Researcher: The target is a helix-turn-helix protein from Bacillota: MSYIALNTKRLIQSKGLKQKRVAEKAGYNPKKFSDMLNGRKLITADDVLPIAEALEVSANDLLKRPNDIVIKSED

The starting design is an antibody Fv: VH: QVQLVQSGAEVKKPGASVKVSCKAFGYTFTDYDMHWVRQAPGQGLEWVGWINLQVGLTNYAQKFQGRVTMTRDTSISTAYMELSRLRSDDTAVYYCAREDLGDGPLDIWGQGTMVTVSS VL: DIQMTQSPSSVSASVGDRVTIACRASESIEDDLNWYQQRPGKAPQLLIYAASKLQSGVPSRFSGSGSGTDFTLTINSLQPEDFATYYCQQDLMILLTFGGGTKLEIK

Structure prediction before any mutation:
Amino acid sequence: MSYIALNTKRLIQSKGLKQKRVAEKAGYNPKKFSDMLNGRKLITADDVLPIAEALEVSANDLLKRPNDIVIKSED
Amino acid sequence: QVQLVQSGAEVKKPGASVKVSCKAFGYTFTDYDMHWVRQAPGQGLEWVGWINLQVGLTNYAQKFQGRVTMTRDTSISTAYMELSRLRSDDTAVYYCAREDLGDGPLDIWGQGTMVTVSS
Amino acid sequence: DIQMTQSPSSVSASVGDRVTIACRASESIEDDLNWYQQRPGKAPQLLIYAASKLQSGVPSRFSGSGSGTDFTLTINSLQPEDFATYYCQQDLMILLTFGGGTKLEIK
């Protein structure tokens, strides 16, 4: 899973946002955005800034290595 | 056909736990999020929580925080809700309902699972 | 949390009547408002999403309107199968909230 995809999902969850609304704010079709976050479509460097702006975070917040990707899943 | 099928009714004593299952048919399980909603007899609908089915991220209503755990097994397209330290006011029908990541509404609901908590 | 206030809590009506149900959000939810029908002993079913969009298979006598904080479900020419409880629900955020419900009873 892409670091950007995981960081984006975590930010959406922690902010309590709907993924559909984030997609629209970032300028994406919601289905395309879902495919990007689930690994069915590529996330490129050009996608980082629109996503970061939609989440009101820095581009670095999306690019950084996740500290605990699978640690203590509630599964 | 697209549907959610839940496990059968449960009768529990106060202090016990219950785990309700919700199996998806006819669609790609991880393309949707899952919500759990309960309804006490004669009462309205109450949101319990949400789970992202691909990664397993969760959000719970504050009143259930610390007593509810939502999980899933993607290999069998099944979501689970476990509620612990049951008390009589947890008596309710528990529903699972899917949310399309692209559409937003709860378009398909399970049939409901009655959980009765009595001494 | 976004609170949803639904009124009336119950209404009695006759077949053929026009019925209007109101739903008010404690803060703007734009058009992120859904309506559900629940018949006795059954799971809720989606009627209307995005405030005004009819779910597939729902009769055209159902309509929704509103945006921001004030929303309305209208049933034109009430049919026997429409006697049920109706819930509004916001989905602006992951945390969902429902209105208290409106029970529609036959007069």
């Amino acid at each position: 899973m892409s670091y950007i995809a995981l960081n984006t999902k975590r930010l959406i969850q922690s902010k309590g946002l709907k993924q559909k609304r984030v997609a629209e704010k970032a300028g994406y079709n919601p289905k395309k955005f879902s495919d990007m976050l689930n690994g069915r479509k590529l996330i490129t460097a050009d996608d980082v800034l629109p996503i970061a702006e939609a989440l009101e975070v820095s581009a670095n917040d999306l690019l950084k290595r996740p500290n605990d990707i699978v640690i203590k899943s509630e599964d | 056909q697209v549907q959610l099928v839940q496990s059968g009714a449960e009768v529990k004593k106060p202090g016990a736990s219950v785990k309700v299952s919700c199996k998806a048919f006819g669609y790609t399980f991880t393309d949707y999020d899952m919500h759990w909603v309960r309804q006490a007899p004669g009462q309205g609908l109450e949101w319990v929580g949400w789970i992202n089915l691909q990664v397993g991220l969760t959000n719970y209503a504050q009143k259930f925080q610390g007593r509810v755990t939502m999980t899933r097994d993607t290999s069998i397209s099944t979501a689970y809700m476990e509620l612990s330290r049951l008390r009589s006011d947890d008596t309710a029908v528990y529903y699972c309902a899917r949310e399309d990541l692209g559409d937003g509404p709860l378009d398909i609901w399970g049939q409901g699972t009655m959980v009765t908590v009595s001494s | 949390d976004i609170q949803m206030t639904q009124s009336p809590s119950s209404v009695s009506a006759s077949v053929g009547d026009r019925v209007t149900i109101a739903c008010r959000a404690s803060e703007s939810i734009e058009d992120d408002l859904n309506w559900y029908q629940q018949r006795p002993g059954k799971a809720p079913q989606l009627l209307i999403y995005a405030a005004s969009k009819l779910q597939s298979g729902v009769p055209s006598r159902f309509s929704g309107s509103g945006s921001g904080t004030d929303f309305t479900l209208t049933i034109n020419s009430l049919q026997p199968e429409d006697f049920a409880t109706y819930y509004c629900q916001q989905d602006l955020m992951i945390l969902l909230t429902f209105g208290g419900g409106t029970k529609l009873e036959i007069k």

How does it sit?

Modeller: Every structure and binding verdict here comes from computation, not experiment. Numbering is sequential along each chain; H: and L: mark the antibody's heavy and light chains, and target residues have no prefix.

Acidic side chains form salt bridges with basic ones on the target: H:D31 with R40, H:E99 with K18, and both L:E30 and L:D32 with R21. CDR-H2 lies against the helical residues K9, R10 and Q13, while CDR-L3 meets the loop at G16 and L17.

Researcher: What does H:D31->Y do in CDR-H1?

Modeller: Predicted binding is reduced, so the starting design remains the current lead. The aspartate pairs with R40, and neutral tyrosine cannot replace that charge. This may explain the loss, though the variant cannot be placed reliably.

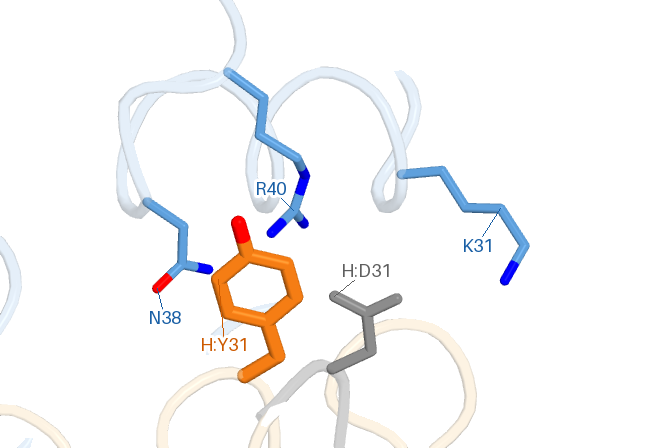
H:D31->Y near target K31, N38 and R40, with the old side chain gray, the new one orange and target residues blue. These views use one predicted model apiece and draw its polar contacts as dashes; only those that persist from model to model count as bonds in the text.

Researcher: And L:D32->E, in CDR-L1?

Modeller: The modelled interaction gets stronger, and this becomes the current lead. Both acids form a salt bridge with R21, but glutamate's extra methylene may let it reach more comfortably. The gain comes despite H:Q54 losing its hydrogen bond to the N38 backbone.

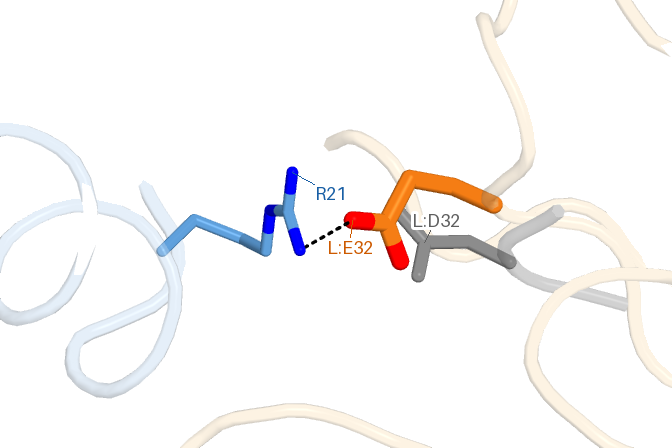
L:D32->E beside target R21.

Researcher: How does H:L57->I fare in CDR-H2?

Modeller: It is strongly disfavored by the calculation. Leucine rests against K9, R10 and Q13, whereas the isoleucine variant has no dependable pose. Isoleucine is just as hydrophobic but branches nearer the backbone, so its shape may fit this helix poorly.

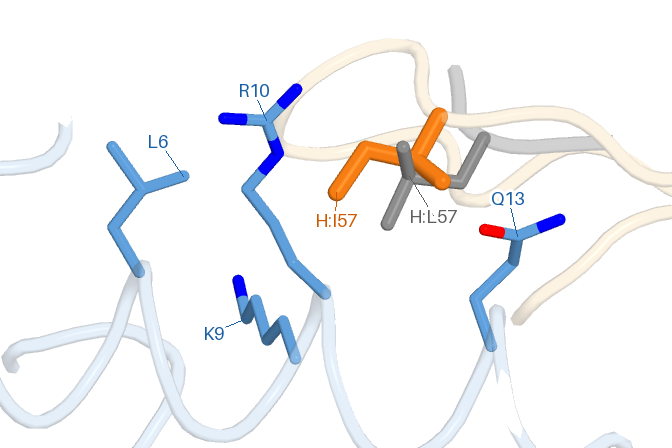
H:L57->I among target L6, K9, R10 and Q13.

Researcher: What about L:L95->P, in CDR-L3?

Modeller: Predicted binding falls sharply. The leucine has no consistent contact with the target and the variant's placement is uncertain, so contacts don't explain this. Proline restricts the backbone and might distort the loop where neighboring L:I94 holds G16.

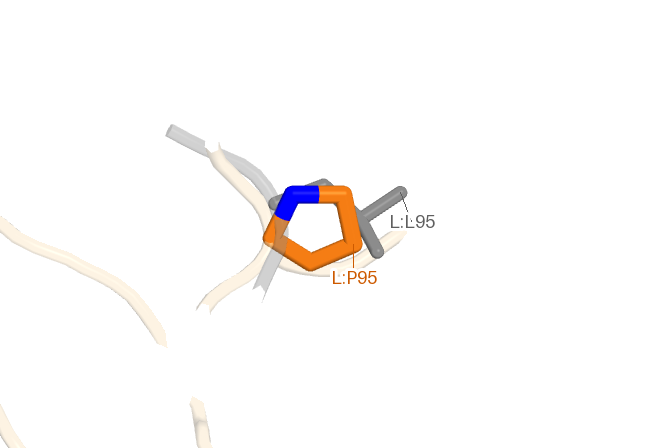
L:L95->P, with no target residue near enough to be drawn.

Researcher: What happens with H:E99->W, in CDR-H3?

Modeller: The modelled interaction gets much weaker. Glutamate both lies against K18 and forms a salt bridge with it. Tryptophan removes the charge and adds a bulky ring, either of which could be why no convincing pose emerges.

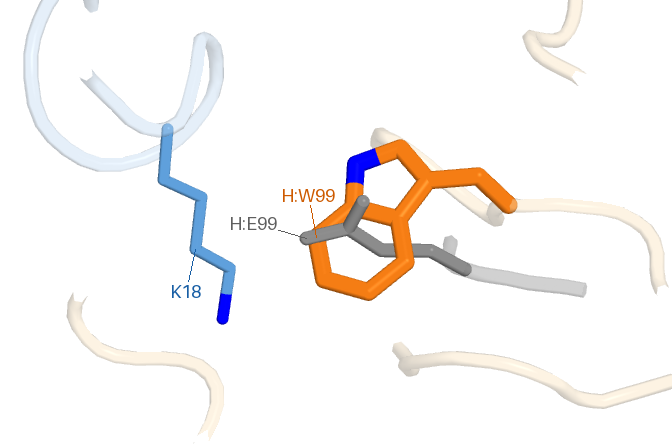
H:E99->W beside target K18.

Researcher: Suppose H:G104->W in CDR-H3 comes with L:E30->Y in CDR-L1?

Modeller: The calculation heavily disfavors the pair. In the current lead, H:G104 only grazes K18, while L:E30 pairs with R21; the new contacts are uncertain. Losing that salt bridge and crowding the loop are both plausible causes, and this round cannot separate them.

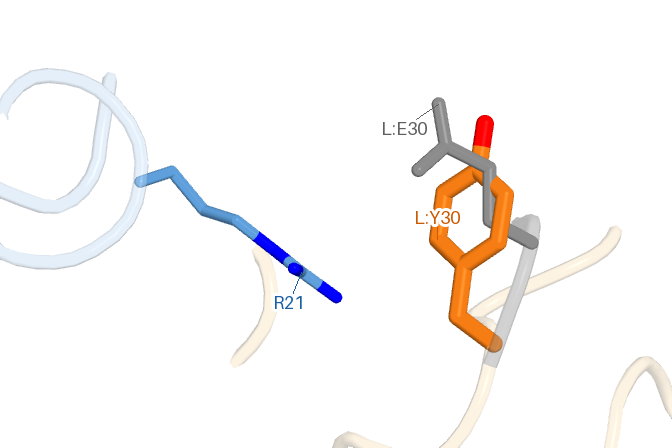
L:E30->Y beside target R21.

Researcher: And H:N59->F in CDR-H2, together with H:E99->D?

Modeller: Predicted binding is greatly reduced, with no trustworthy pose. H:N59 hydrogen-bonds to both the backbone and side chain of Q13, which a phenyl ring cannot do. Aspartate keeps the charge of H:E99 but may fall short of K18. Either substitution could be responsible.

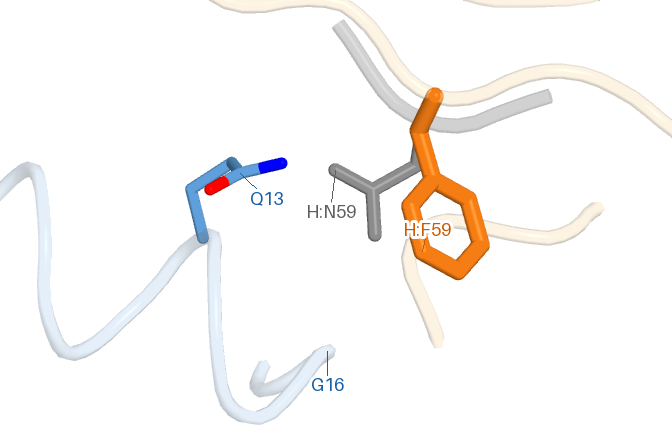
H:N59->F near target Q13 and G16.

Researcher: What comes of L:I94->R, in CDR-L3?

Modeller: A far weaker modelled interaction. Isoleucine nestles against G16 and L17 and makes a backbone-to-backbone hydrogen bond with G16. The arginine variant cannot be positioned with confidence; a long, positive side chain probably suits neither this close fit nor nearby K18.

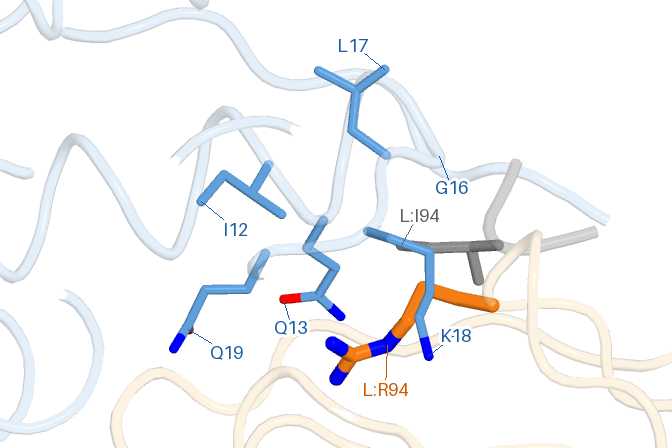
L:I94->R with target I12, Q13 and G16 through Q19.

Researcher: How about H:G102->Q in CDR-H3 with L:M93->D in CDR-L3?

Modeller: Together they cut predicted binding steeply. The glycine only brushes K20, while the methionine lies against G16 and L17. Losing glycine's flexibility or methionine's nonpolar surface might matter, but with two substitutions and an unreliable pose, the cause stays open.

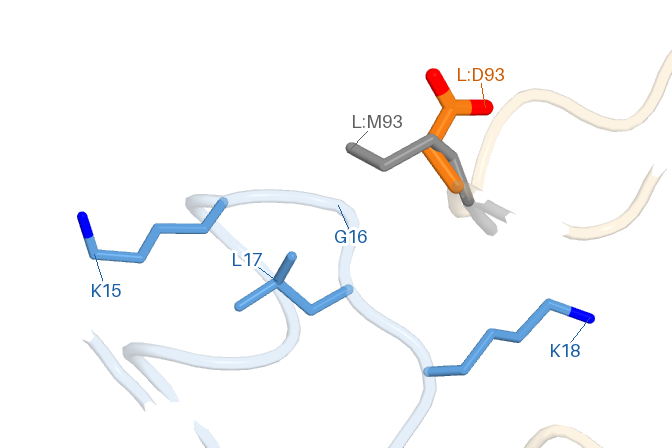
L:M93->D near target K15, G16, L17 and K18, with the variant laid onto the earlier design's pose.

Researcher: What does H:G104->Y do alone?

Modeller: Predicted binding is essentially unchanged, so the substitution is not kept. Glycine's glancing contact with K18 gives way to tyrosine packing against K20, for no clear benefit. A ring evidently can fit here, which casts some suspicion on L:E30->Y in the earlier pair, although tryptophan is larger than tyrosine.

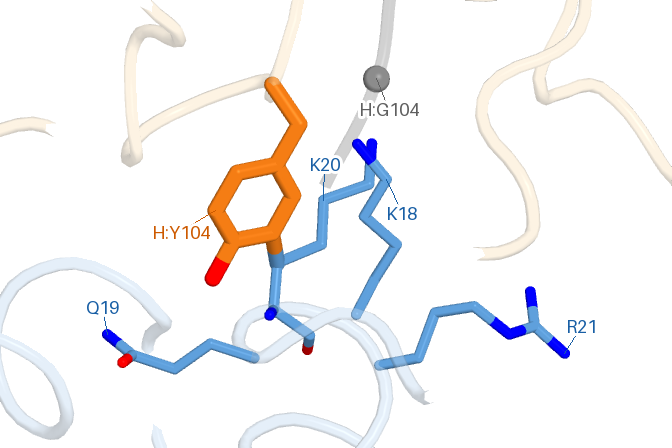
H:G104->Y near target K18, Q19, K20 and R21.

Researcher: And H:E99->D combined with L:D91->Q, in CDR-L3?

Modeller: The modelled interaction weakens greatly, leaving no reliable pose. H:E99 forms a salt bridge with K18, and L:D91 sits at the edge of contact with that same lysine. Shortening one acid and neutralizing the other may leave K18 poorly matched, though neither effect is isolated.

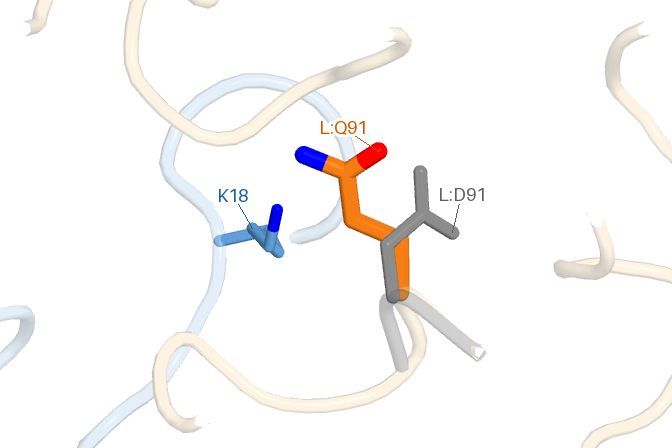
L:D91->Q beside target K18, with the variant superimposed on the earlier design's pose.

Researcher: What about H:E99->W with H:D103->Y, both in CDR-H3?

Modeller: This pair is strongly disfavored by the calculation. The acid that pairs with K18 is gone, as is an aspartate that scarcely reaches K20, and the new arrangement is uncertain. H:E99->W is very damaging alone, so this says little about tyrosine at H:103.

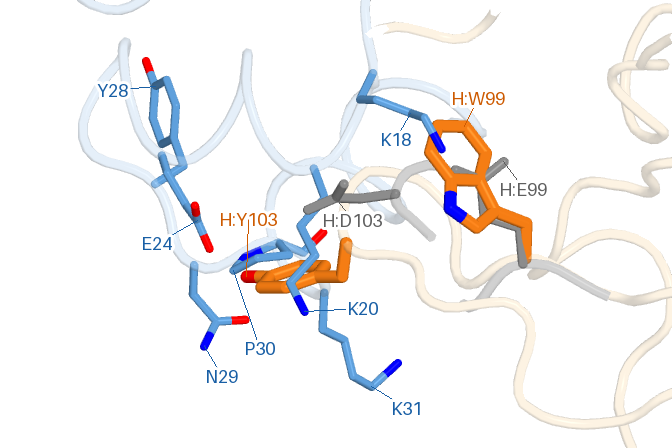
H:D103->Y and H:E99->W, overlaid on the earlier design's pose, with target residues including K18, K20 and E24.

Researcher: And H:D103->T by itself?

Modeller: Predicted binding is greatly improved, and the substitution joins L:D32->E in the current lead. Threonine, like aspartate, makes only marginal contact with K20, so the contacts don't explain the gain. A neutral, branched side chain might settle the loop or be easier to remove from water, but that is conjecture.

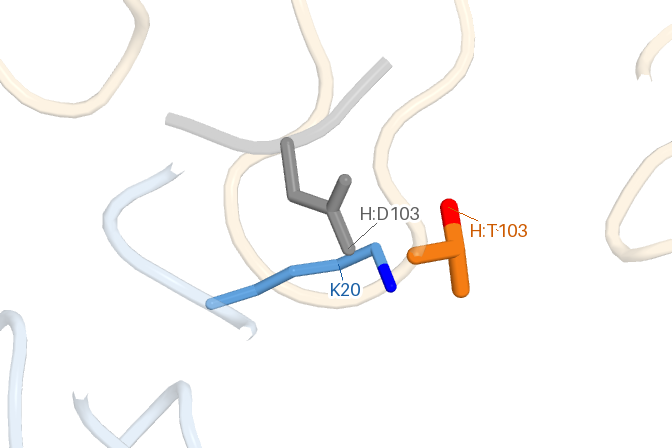
H:D103->T beside target K20, with the old binder laid onto the new pose.

Researcher: How do H:V55->M in CDR-H2 and L:M93->L fare together?

Modeller: The modelled interaction becomes much weaker. Valine at H:55 touches M1 and K9, and methionine adds L6. At L:93, however, packing against G16 dwindles to light contact with G16 and K18, and L:E32 stops packing against R21. Those losses may outweigh the added contact, but neither substitution can be blamed alone.

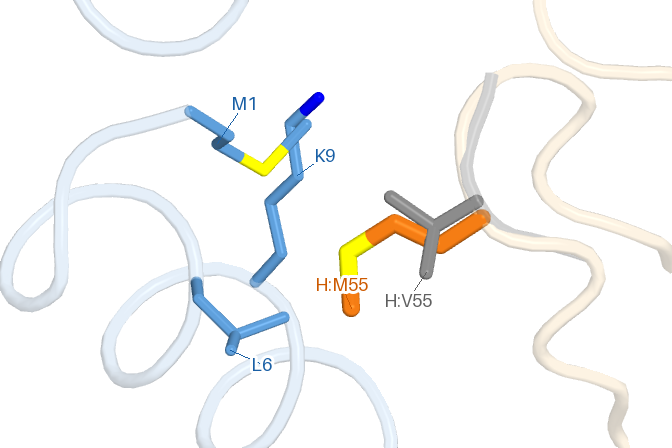
H:V55->M among target M1, L6 and K9.

Researcher: What about H:N52->D in CDR-H2 with L:M93->I?

Modeller: The calculation favors this pair, and both enter the current lead. Asparagine hardly reaches K9, whereas the similarly sized aspartate forms a salt bridge with it. Isoleucine gives up methionine's packing against G16 and only skims G16 and K18. Elsewhere, the hydrogen bonds from H:Q54 to K9 and from H:N59 to the Q13 side chain disappear, as does L:I94's packing against L17. The new salt bridge plausibly compensates, though the two substitutions are not separated.

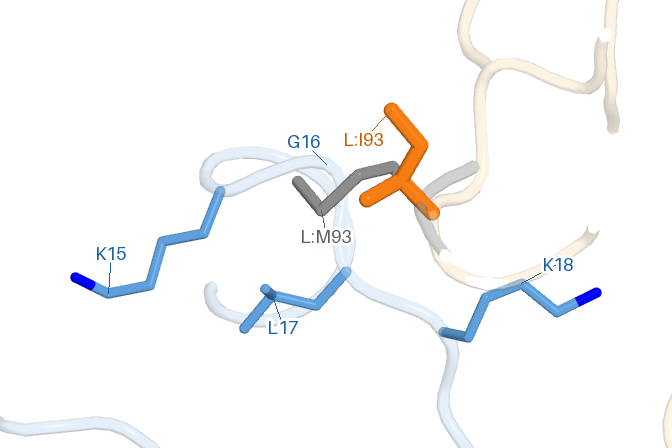
L:M93->I near target K15, G16, L17 and K18.

Researcher: And H:L57->N?

Modeller: Predicted binding drops a long way. Leucine spans K9, R10 and Q13, while asparagine keeps only Q13, and L:I94 regaining L17 does not make up for it. Taken with the isoleucine result, this suggests the helix needs both leucine's shape and its nonpolar surface against the hydrocarbon stems of its side chains.

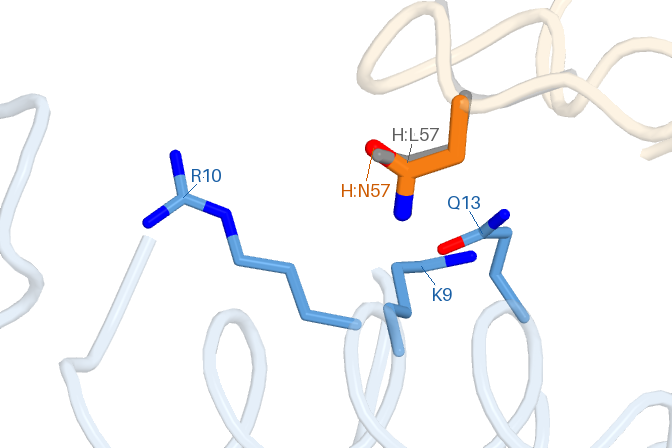
H:L57->N beside target K9, R10 and Q13.

Researcher: Which design comes out best overall?

Modeller: The one carrying H:N52->D, H:D103->T, L:D32->E and L:M93->I. Its predicted binding is far better than the starting design's, and its interface is modelled with confidence: VH: QVQLVQSGAEVKKPGASVKVSCKAFGYTFTDYDMHWVRQAPGQGLEWVGWIDLQVGLTNYAQKFQGRVTMTRDTSISTAYMELSRLRSDDTAVYYCAREDLGTGPLDIWGQGTMVTVSS VL: DIQMTQSPSSVSASVGDRVTIACRASESIEDELNWYQQRPGKAPQLLIYAASKLQSGVPSRFSGSGSGTDFTLTINSLQPEDFATYYCQQDLIILLTFGGGTKLEIK

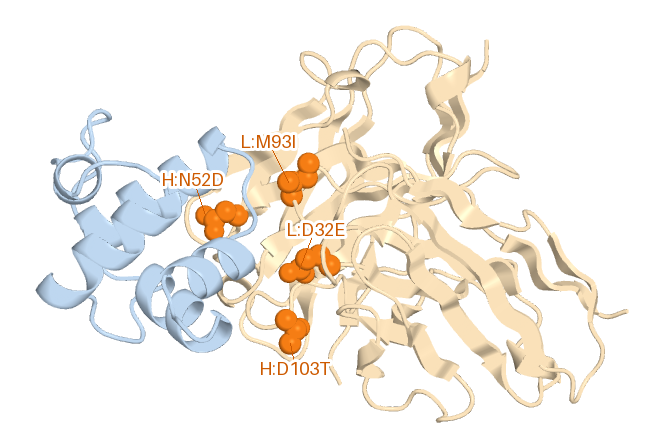
The whole final complex, with the target pale blue, the binder pale orange and side chains that differ from the start as orange spheres.

Researcher: So what does this target want from a binder?

Modeller: The predictions favor acids placed to reach its basic residues: H:D31 for R40, H:D52 for K9, H:E99 for K18, L:E30 for R21, and L:E32 for both K20 and R21, despite the like charge of nearby E24. Negative charge is not favored everywhere, since threonine is much preferred at H:103.

They also favor leucine at H:57 against the helix, supported by H:V55 on M1 and K9 and H:Q54 on N38. Q13 is held by the H:W50 ring and hydrogen bonds from H:N59 and the H:T58 backbone. In the light chain, nonpolar L:L92 rests on R21, and L:I94 holds G16 through packing and a backbone hydrogen bond.

The calculations argue against replacing salt-bridging acids with aromatics, changing the shape or polarity of H:L57, and putting arginine at L:94 or proline at L:95. Extra contact alone, as with tyrosine at H:104, need not improve predicted binding.